The binder in this study covers a patch of the ribonuclease P protein component from the Bacteroidota/Chlorobiota group. The patch spans an exposed strand, the loops beside it and a neighboring helix, and it mixes aromatic rings and leucines with lysines.

Target sequence: MSQKLPKSEILRSKKIIQELFQASSSFLYLYPLQIRWISGKAGNSESNTFPQVLFVVPKKKFKKAVLRNLLRRRLKEVYRKNKASFAEKLFQMQYLAIIYIAKEPLSYQEIEKSFCTLLSKETEPKKSE

Starting binder, a 92-residue minibinder: GEEELREEAKRFYKSFELIETEKQLVNFVDLMAGFSEEEKRANLAYLKKKAADGEVRRKLEKIKREMRRLLRDDPRLSEKSRAFIRLFLELT

All structures and outcomes here are computed, and none has been confirmed by experiment. Each variant is built on the running best and compared with it. Residues belong to the binder unless identified as the target's.

## Variant 1: L18M/F35H

L18, in the first helix, rests against target Y29 and I101, while loop residue F35 lies on target T117 and K121. How does L18M/F35H affect complex formation?

Prediction: It is strongly disfavored. No reliable bound structure emerges. Methionine is more flexible than leucine and histidine more polar than phenylalanine, so either could weaken a nonpolar contact.

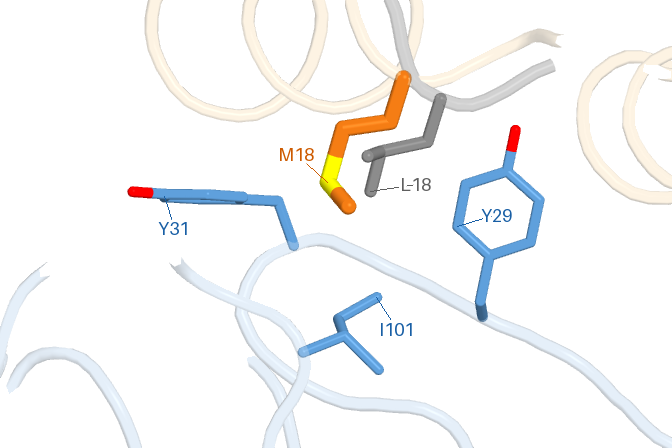
L18M near target Y29, Y31 and I101, with the old side chain gray, the new one orange and target residues blue. Only one of the repeated predictions is pictured each time, with dashes for its possible hydrogen bonds; the text goes by what most predictions agree on, which may be fewer bonds.

## Variant 2: R11L/Q24R

R11, in the first helix, only grazes target L30, Y31 and K113. Q24, in the second, lies against target F27 and Y29. Does R11L/Q24R tighten or loosen the modelled complex?

Prediction: It tightens, and this becomes the running best. L11 settles against target L30, K113 and S114, while R24 keeps the contact with target Y29. Nearby contacts shift, with L18 now reaching target Y31. Leucine plausibly suits this partly greasy site better than a positive charge beside a lysine, though R24 may also contribute.

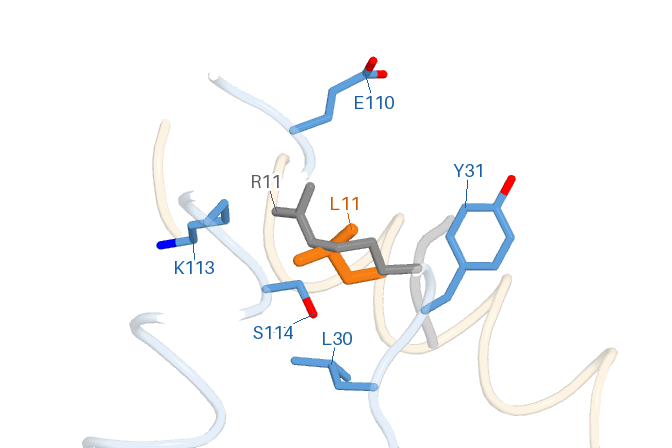
R11L with target L30, Y31, E110, K113 and S114.

## Variant 3: E7Q/T92S

E7, in the first helix, brushes target K113, and T92, at the chain's end, has no lasting target contact. Does E7Q/T92S make a better binder?

Prediction: Yes, it does, and both replacements are carried forward. Neither new residue touches the target consistently, so the contacts do not explain the gain.

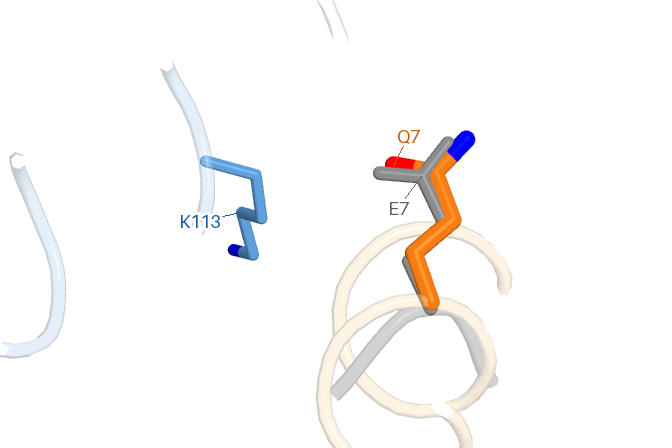
E7Q beside target K113.

## Variant 4: L11A/F35K

L11 now nestles among target L30, Y31, K113 and S114, and F35 covers target T117 and K121. Is binding impaired by L11A/F35K?

Prediction: Yes, severely. The model cannot place the binder with confidence. Alanine probably leaves a gap, while lysine swaps a ring for a positive charge next to target K121.

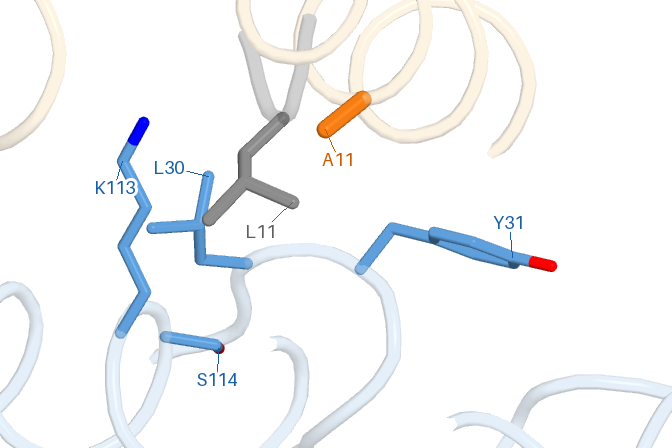
L11A with target L30, Y31, K113 and S114.

## Variant 5: F12L/I19V

F12, in the first helix, skims target L30, and I19, in the following loop, skims target Y29. What does F12L/I19V do to complex formation?

Prediction: It is strongly disfavored. L12 makes fuller contact with target L30 and V19 stays marginal, but L18 loses target Y31. That hardly explains so large a drop, and the smaller side chains may instead support the binder's own fold less well.

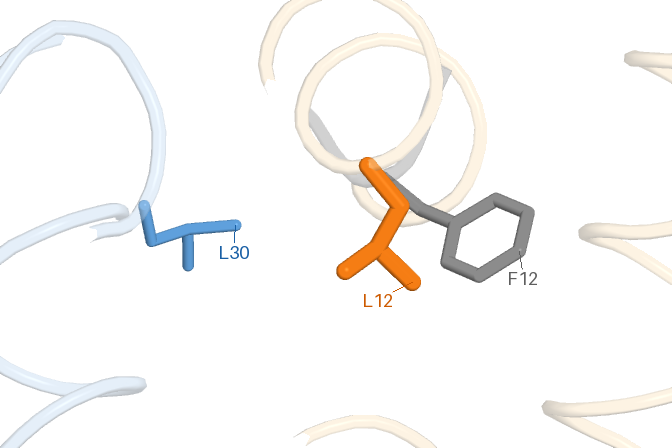
F12L beside target L30.

## Variant 6: E4M/L31Q

E4, in the first helix, lightly touches target K113 in the running best. L31, in the second, sits against target L30, L118 and K121. Does E4M/L31Q tighten or loosen the modelled complex?

Prediction: It loosens greatly, leaving no dependable binding arrangement. A polar amide is probably a poor partner for the target's leucines, and methionine cannot pair with a lysine's charge.

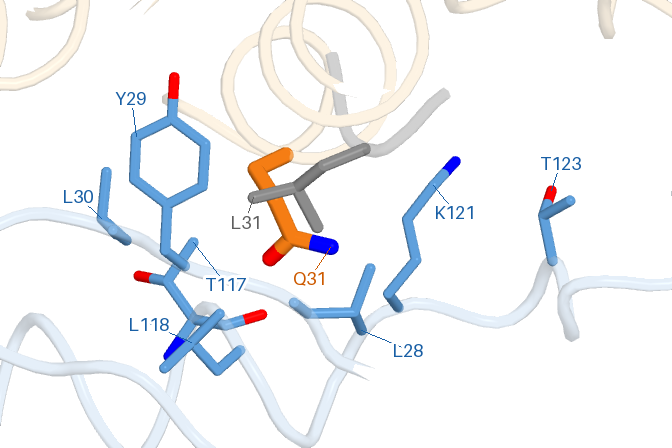
L31Q with nearby target residues, including L30, L118 and K121.

## Variant 7: L18A/L31F

L18 touches target Y29, Y31 and I101, and L31 touches target L30, L118 and K121. Does L18A/L31F improve the binder?

Prediction: No, it is much worse. F31 retains the leucine's partners and adds target L28, but A18 only just reaches target Y29, and N27 stops packing against that ring. Lost coverage at position 18 is a likely cause, although the bulkier F31 could also fit badly.

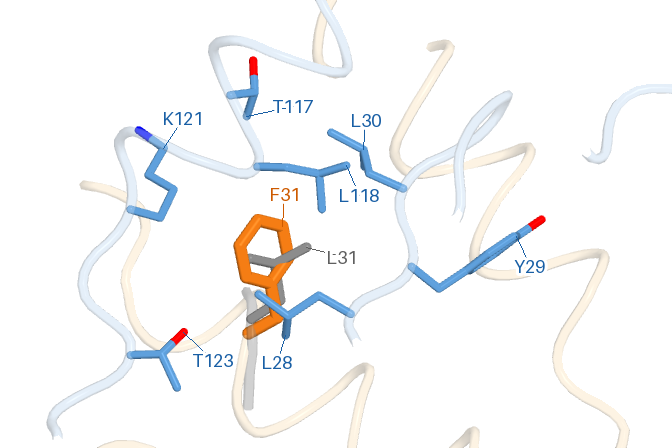
L31F with nearby target residues, including L28, L30, L118 and K121.

## Variant 8: S15W/R24L

S15, in the first helix, hydrogen-bonds to target Y29 through backbone and to the main chain of target Y31. R24 leans on target Y29. Does binding suffer with S15W/R24L?

Prediction: Yes, badly. No convincing complex forms. Tryptophan is probably too large for a position this close to the target's backbone, and losing the arginine may add to the cost.

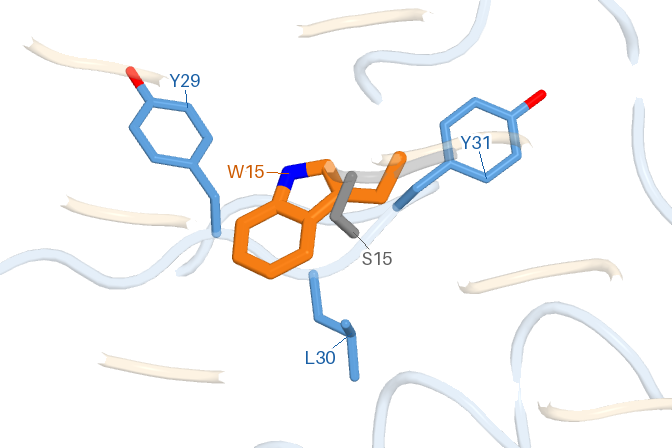
S15W with target Y29, L30 and Y31.

## Variant 9: L18A/N27L

L18 bridges target Y29, Y31 and I101. N27, in the second helix, lies along target F27, L28 and Y29, hydrogen-bonding to the backbone of the two aromatic residues. How does complex formation respond to L18A/N27L?

Prediction: It is heavily disfavored, and the binder's placement becomes uncertain. L18A appears in a second large loss, so the leucine at position 27 cannot be judged separately.

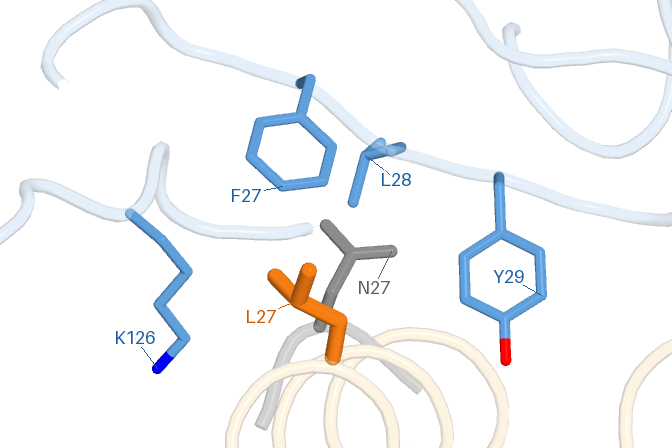
N27L with target F27, L28, Y29 and K126.

## Variant 10: K14S/S15Q

K14, in the first helix, lies against target Y31, while its neighbor S15 hydrogen-bonds to target Y29 and Y31. Is the modelled complex tighter or looser with K14S/S15Q?

Prediction: Far looser, with no trustworthy bound structure. Serine is probably too short to cover the tyrosine as lysine does, and glutamine, though polar, may crowd position 15.

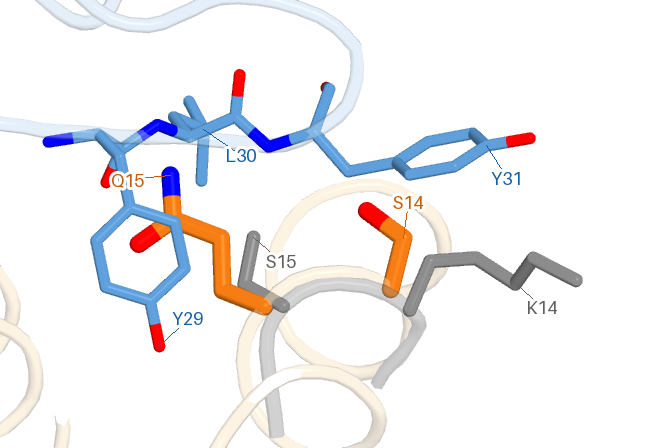
S15Q and K14S laid onto the earlier design's pose, with target Y29, L30 and Y31.

## Variant 11: E8V/N27A

E8, in the first helix, grazes target K113 and K121. N27 contacts target F27, L28 and Y29 and makes hydrogen bonds to that stretch of backbone. Does E8V/N27A give a better binder?

Prediction: Yes, and it becomes the running best. V8 lightly touches target K113 and T117, A27 fits against target F27 and Y29, and E4 regains the salt bridge to target K113 it had at the start. The asparagine's hydrogen bonds appear dispensable here. A small side chain may let the helix sit snugly, but the gain belongs to the pair.

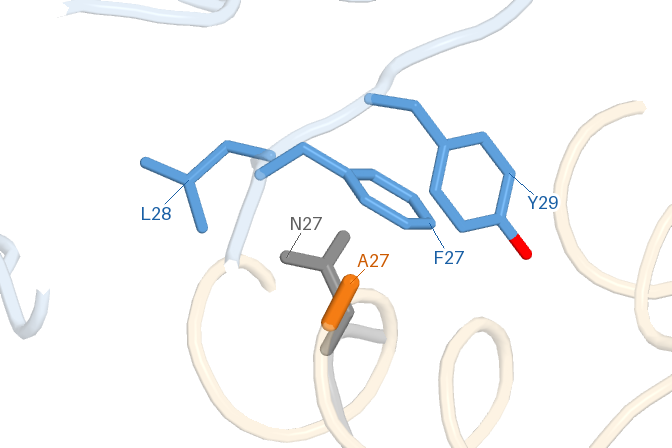
N27A with target F27, L28 and Y29.

## Variant 12: L11R/R24E

L11 contacts target L30, Y31, K113 and S114, and R24 now lies across target F27 and Y29. Is binding impaired by L11R/R24E?

Prediction: Yes, greatly. R11 keeps only target L30, and E24 only target F27. The loss probably reflects thinner packing at both sites, as arginine fits the leucine's niche poorly and glutamate covers less aromatic surface.

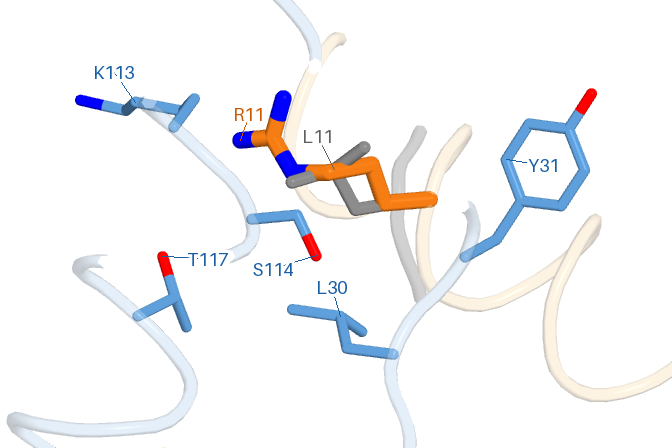
L11R with target L30, Y31, K113, S114 and T117.

## Variant 13: L11R/G34D

L11 occupies its niche by target L30 and K113, while G34, at the end of the second helix, just meets target K121 and E122. What effect does L11R/G34D have on complex formation?

Prediction: It is strongly disfavored, and the model finds no secure fit. Arginine at position 11 is again suspect, and aspartate may also crowd the site or repel target E122.

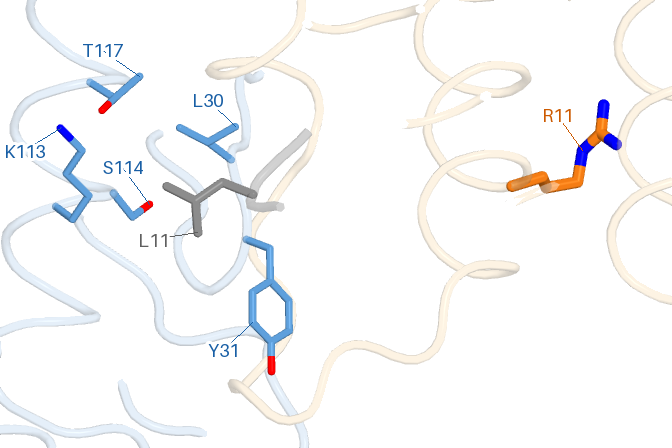
L11R laid onto the earlier design's pose, with target L30, Y31, K113, S114 and T117.

## Variant 14: L11F/S78Y

L11 sits among target L30, Y31, K113 and S114. S78, in a later loop, touches target E124. Does L11F/S78Y tighten or loosen the modelled complex?

Prediction: It loosens sharply, and no clear binding mode remains. Both replacements add a rigid ring. Position 11 may need leucine's size as well as its nonpolar character, or tyrosine may obstruct the loop contact.

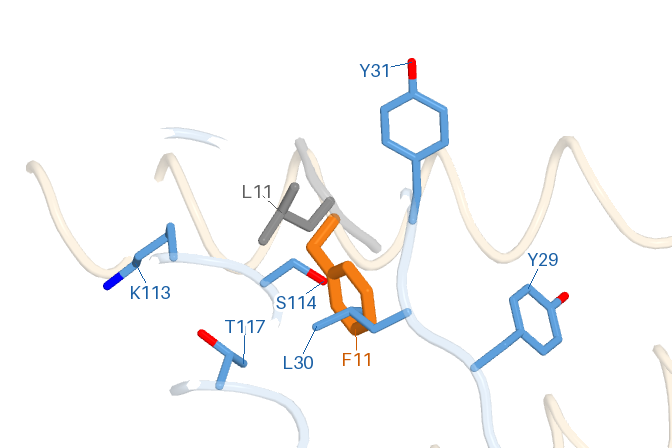
L11F laid onto the earlier design's pose, with target residues including L30, Y31, K113 and S114.

## Variant 15: I19K/G34T

I19 makes a glancing contact with target Y29, as G34 does with target K121 and E122. Does I19K/G34T make a better binder?

Prediction: No, a far worse one, without a reliable position on the target. Such light contacts explain little. Glycine may allow a turn that branched threonine resists, or isoleucine may help hold the binder's shape.

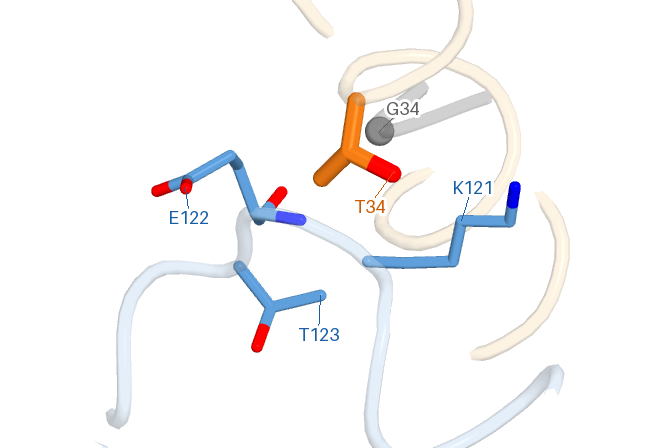
G34T laid onto the earlier design's pose, with target K121, E122 and T123.

## Variant 16: E4Y/S15F

E4 forms a salt bridge with target K113. S15 tucks against target Y29 and hydrogen-bonds to it and to target Y31. Is binding harmed by E4Y/S15F?

Prediction: Yes, severely. The model yields no credible complex. A charge pair is removed, and once more a larger residue at position 15 accompanies a loss, which suggests a tight space.

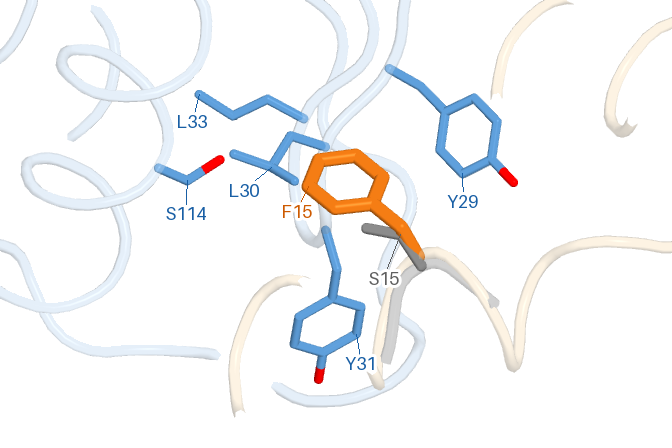
S15F laid onto the earlier design's pose, with target Y29, L30, Y31, L33 and S114.

## Variant 17: R24K/D30Q

R24 spans target F27 and Y29, while D30, also in the second helix, brushes target L28, T123 and K126. How does R24K/D30Q affect complex formation?

Prediction: It is essentially unaffected, and the running best stays. K24 covers the same rings, suggesting that another long, positive side chain can serve. Q30 touches and hydrogen-bonds to target E124, with no net gain for the pair.

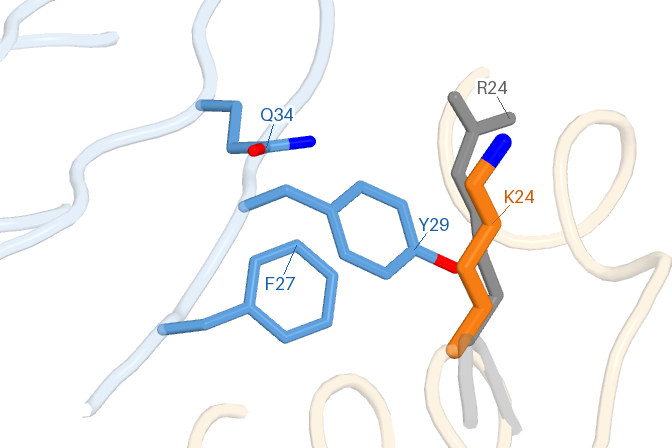
R24K with target F27, Y29 and Q34.

## Variant 18: L31D/E39S

L31 presses against target L30, L118 and K121, and E39, in the third helix, forms a salt bridge with that same lysine. Does the modelled complex tighten or loosen with L31D/E39S?

Prediction: It loosens drastically, with no well-defined arrangement left. Burying aspartate against leucines is likely costly, and serine cannot replace the salt bridge.

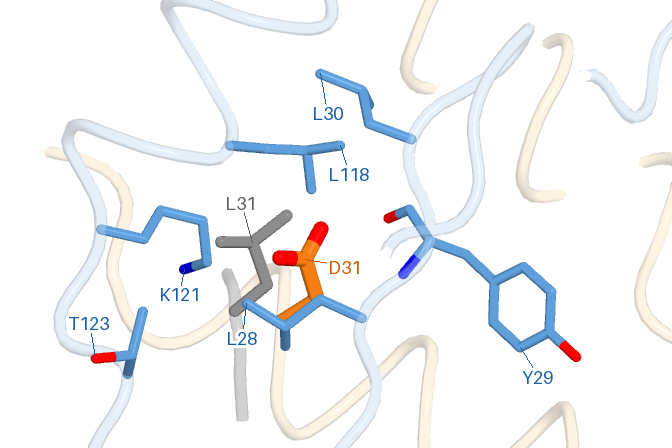
L31D with nearby target residues, including L30, L118 and K121.

## Variant 19: L18A/R24E

L18 rests on target Y29, Y31 and I101, and R24 on target F27 and Y29. Is the binder better with L18A/R24E?

Prediction: No, it is much worse. A18 scarcely reaches target Y29, E24 keeps that ring but loses target F27, and K23 comes close to the like charge of target R36. Reduced coverage of the aromatic surface probably matters, and repulsion may compound it.

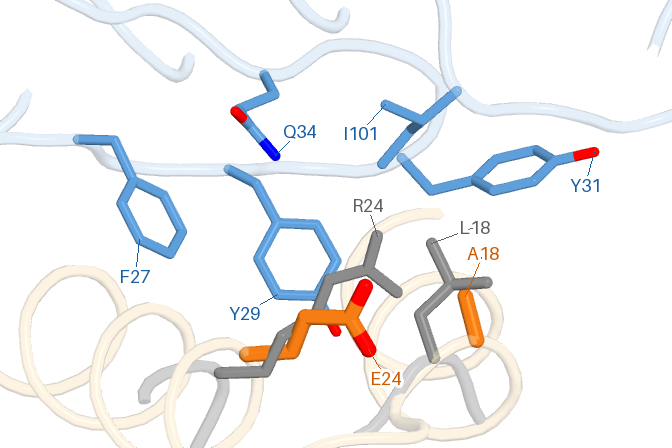
R24E and L18A with target F27, Y29, Y31, Q34 and I101.

## What this target wants

The overall best is variant 11, which carries E7Q/E8V/R11L/Q24R/N27A/T92S. It is predicted to bind far better than the starting design, with a confidently modelled interface.

Its sequence: GEEELRQVAKLFYKSFELIETEKRLVAFVDLMAGFSEEEKRANLAYLKKKAADGEVRRKLEKIKREMRRLLRDDPRLSEKSRAFIRLFLELS

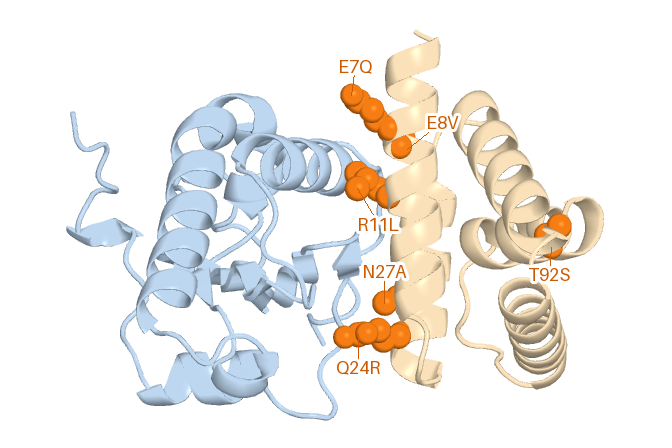
The whole final complex, with the target pale blue, the binder pale orange and side chains that differ from the start as orange spheres.

Because replacements come in pairs, preferences at single positions remain inferences. The predictions favor a nonpolar center, with leucine at 11 by target L30 and K113, at 18 over target Y29, Y31 and I101, and at 31 against target L30 and L118. Phenylalanine at 35 extends that surface over target T117 and K121.

Close to the target's strand, they favor small residues: serine at 15, which hydrogen-bonds to the backbone, and alanine at 27, which arrives together with valine at 8. Long, positive side chains suit the exposed rings, with K14 on target Y31, K23 on target F27, and arginine or lysine at 24 across target F27 and Y29. At the edges, E4 and E39 pair with target K113 and K121.

The predictions argue against enlarging S15 or G34, shortening L18, putting glutamate at 24, or placing polar or charged groups at 11, 31 and 35. Extra bulk is no sure remedy, since variants with phenylalanine at 11 or 31 fare far worse. Even the lightly touching F12 and I19 appear best left as they are.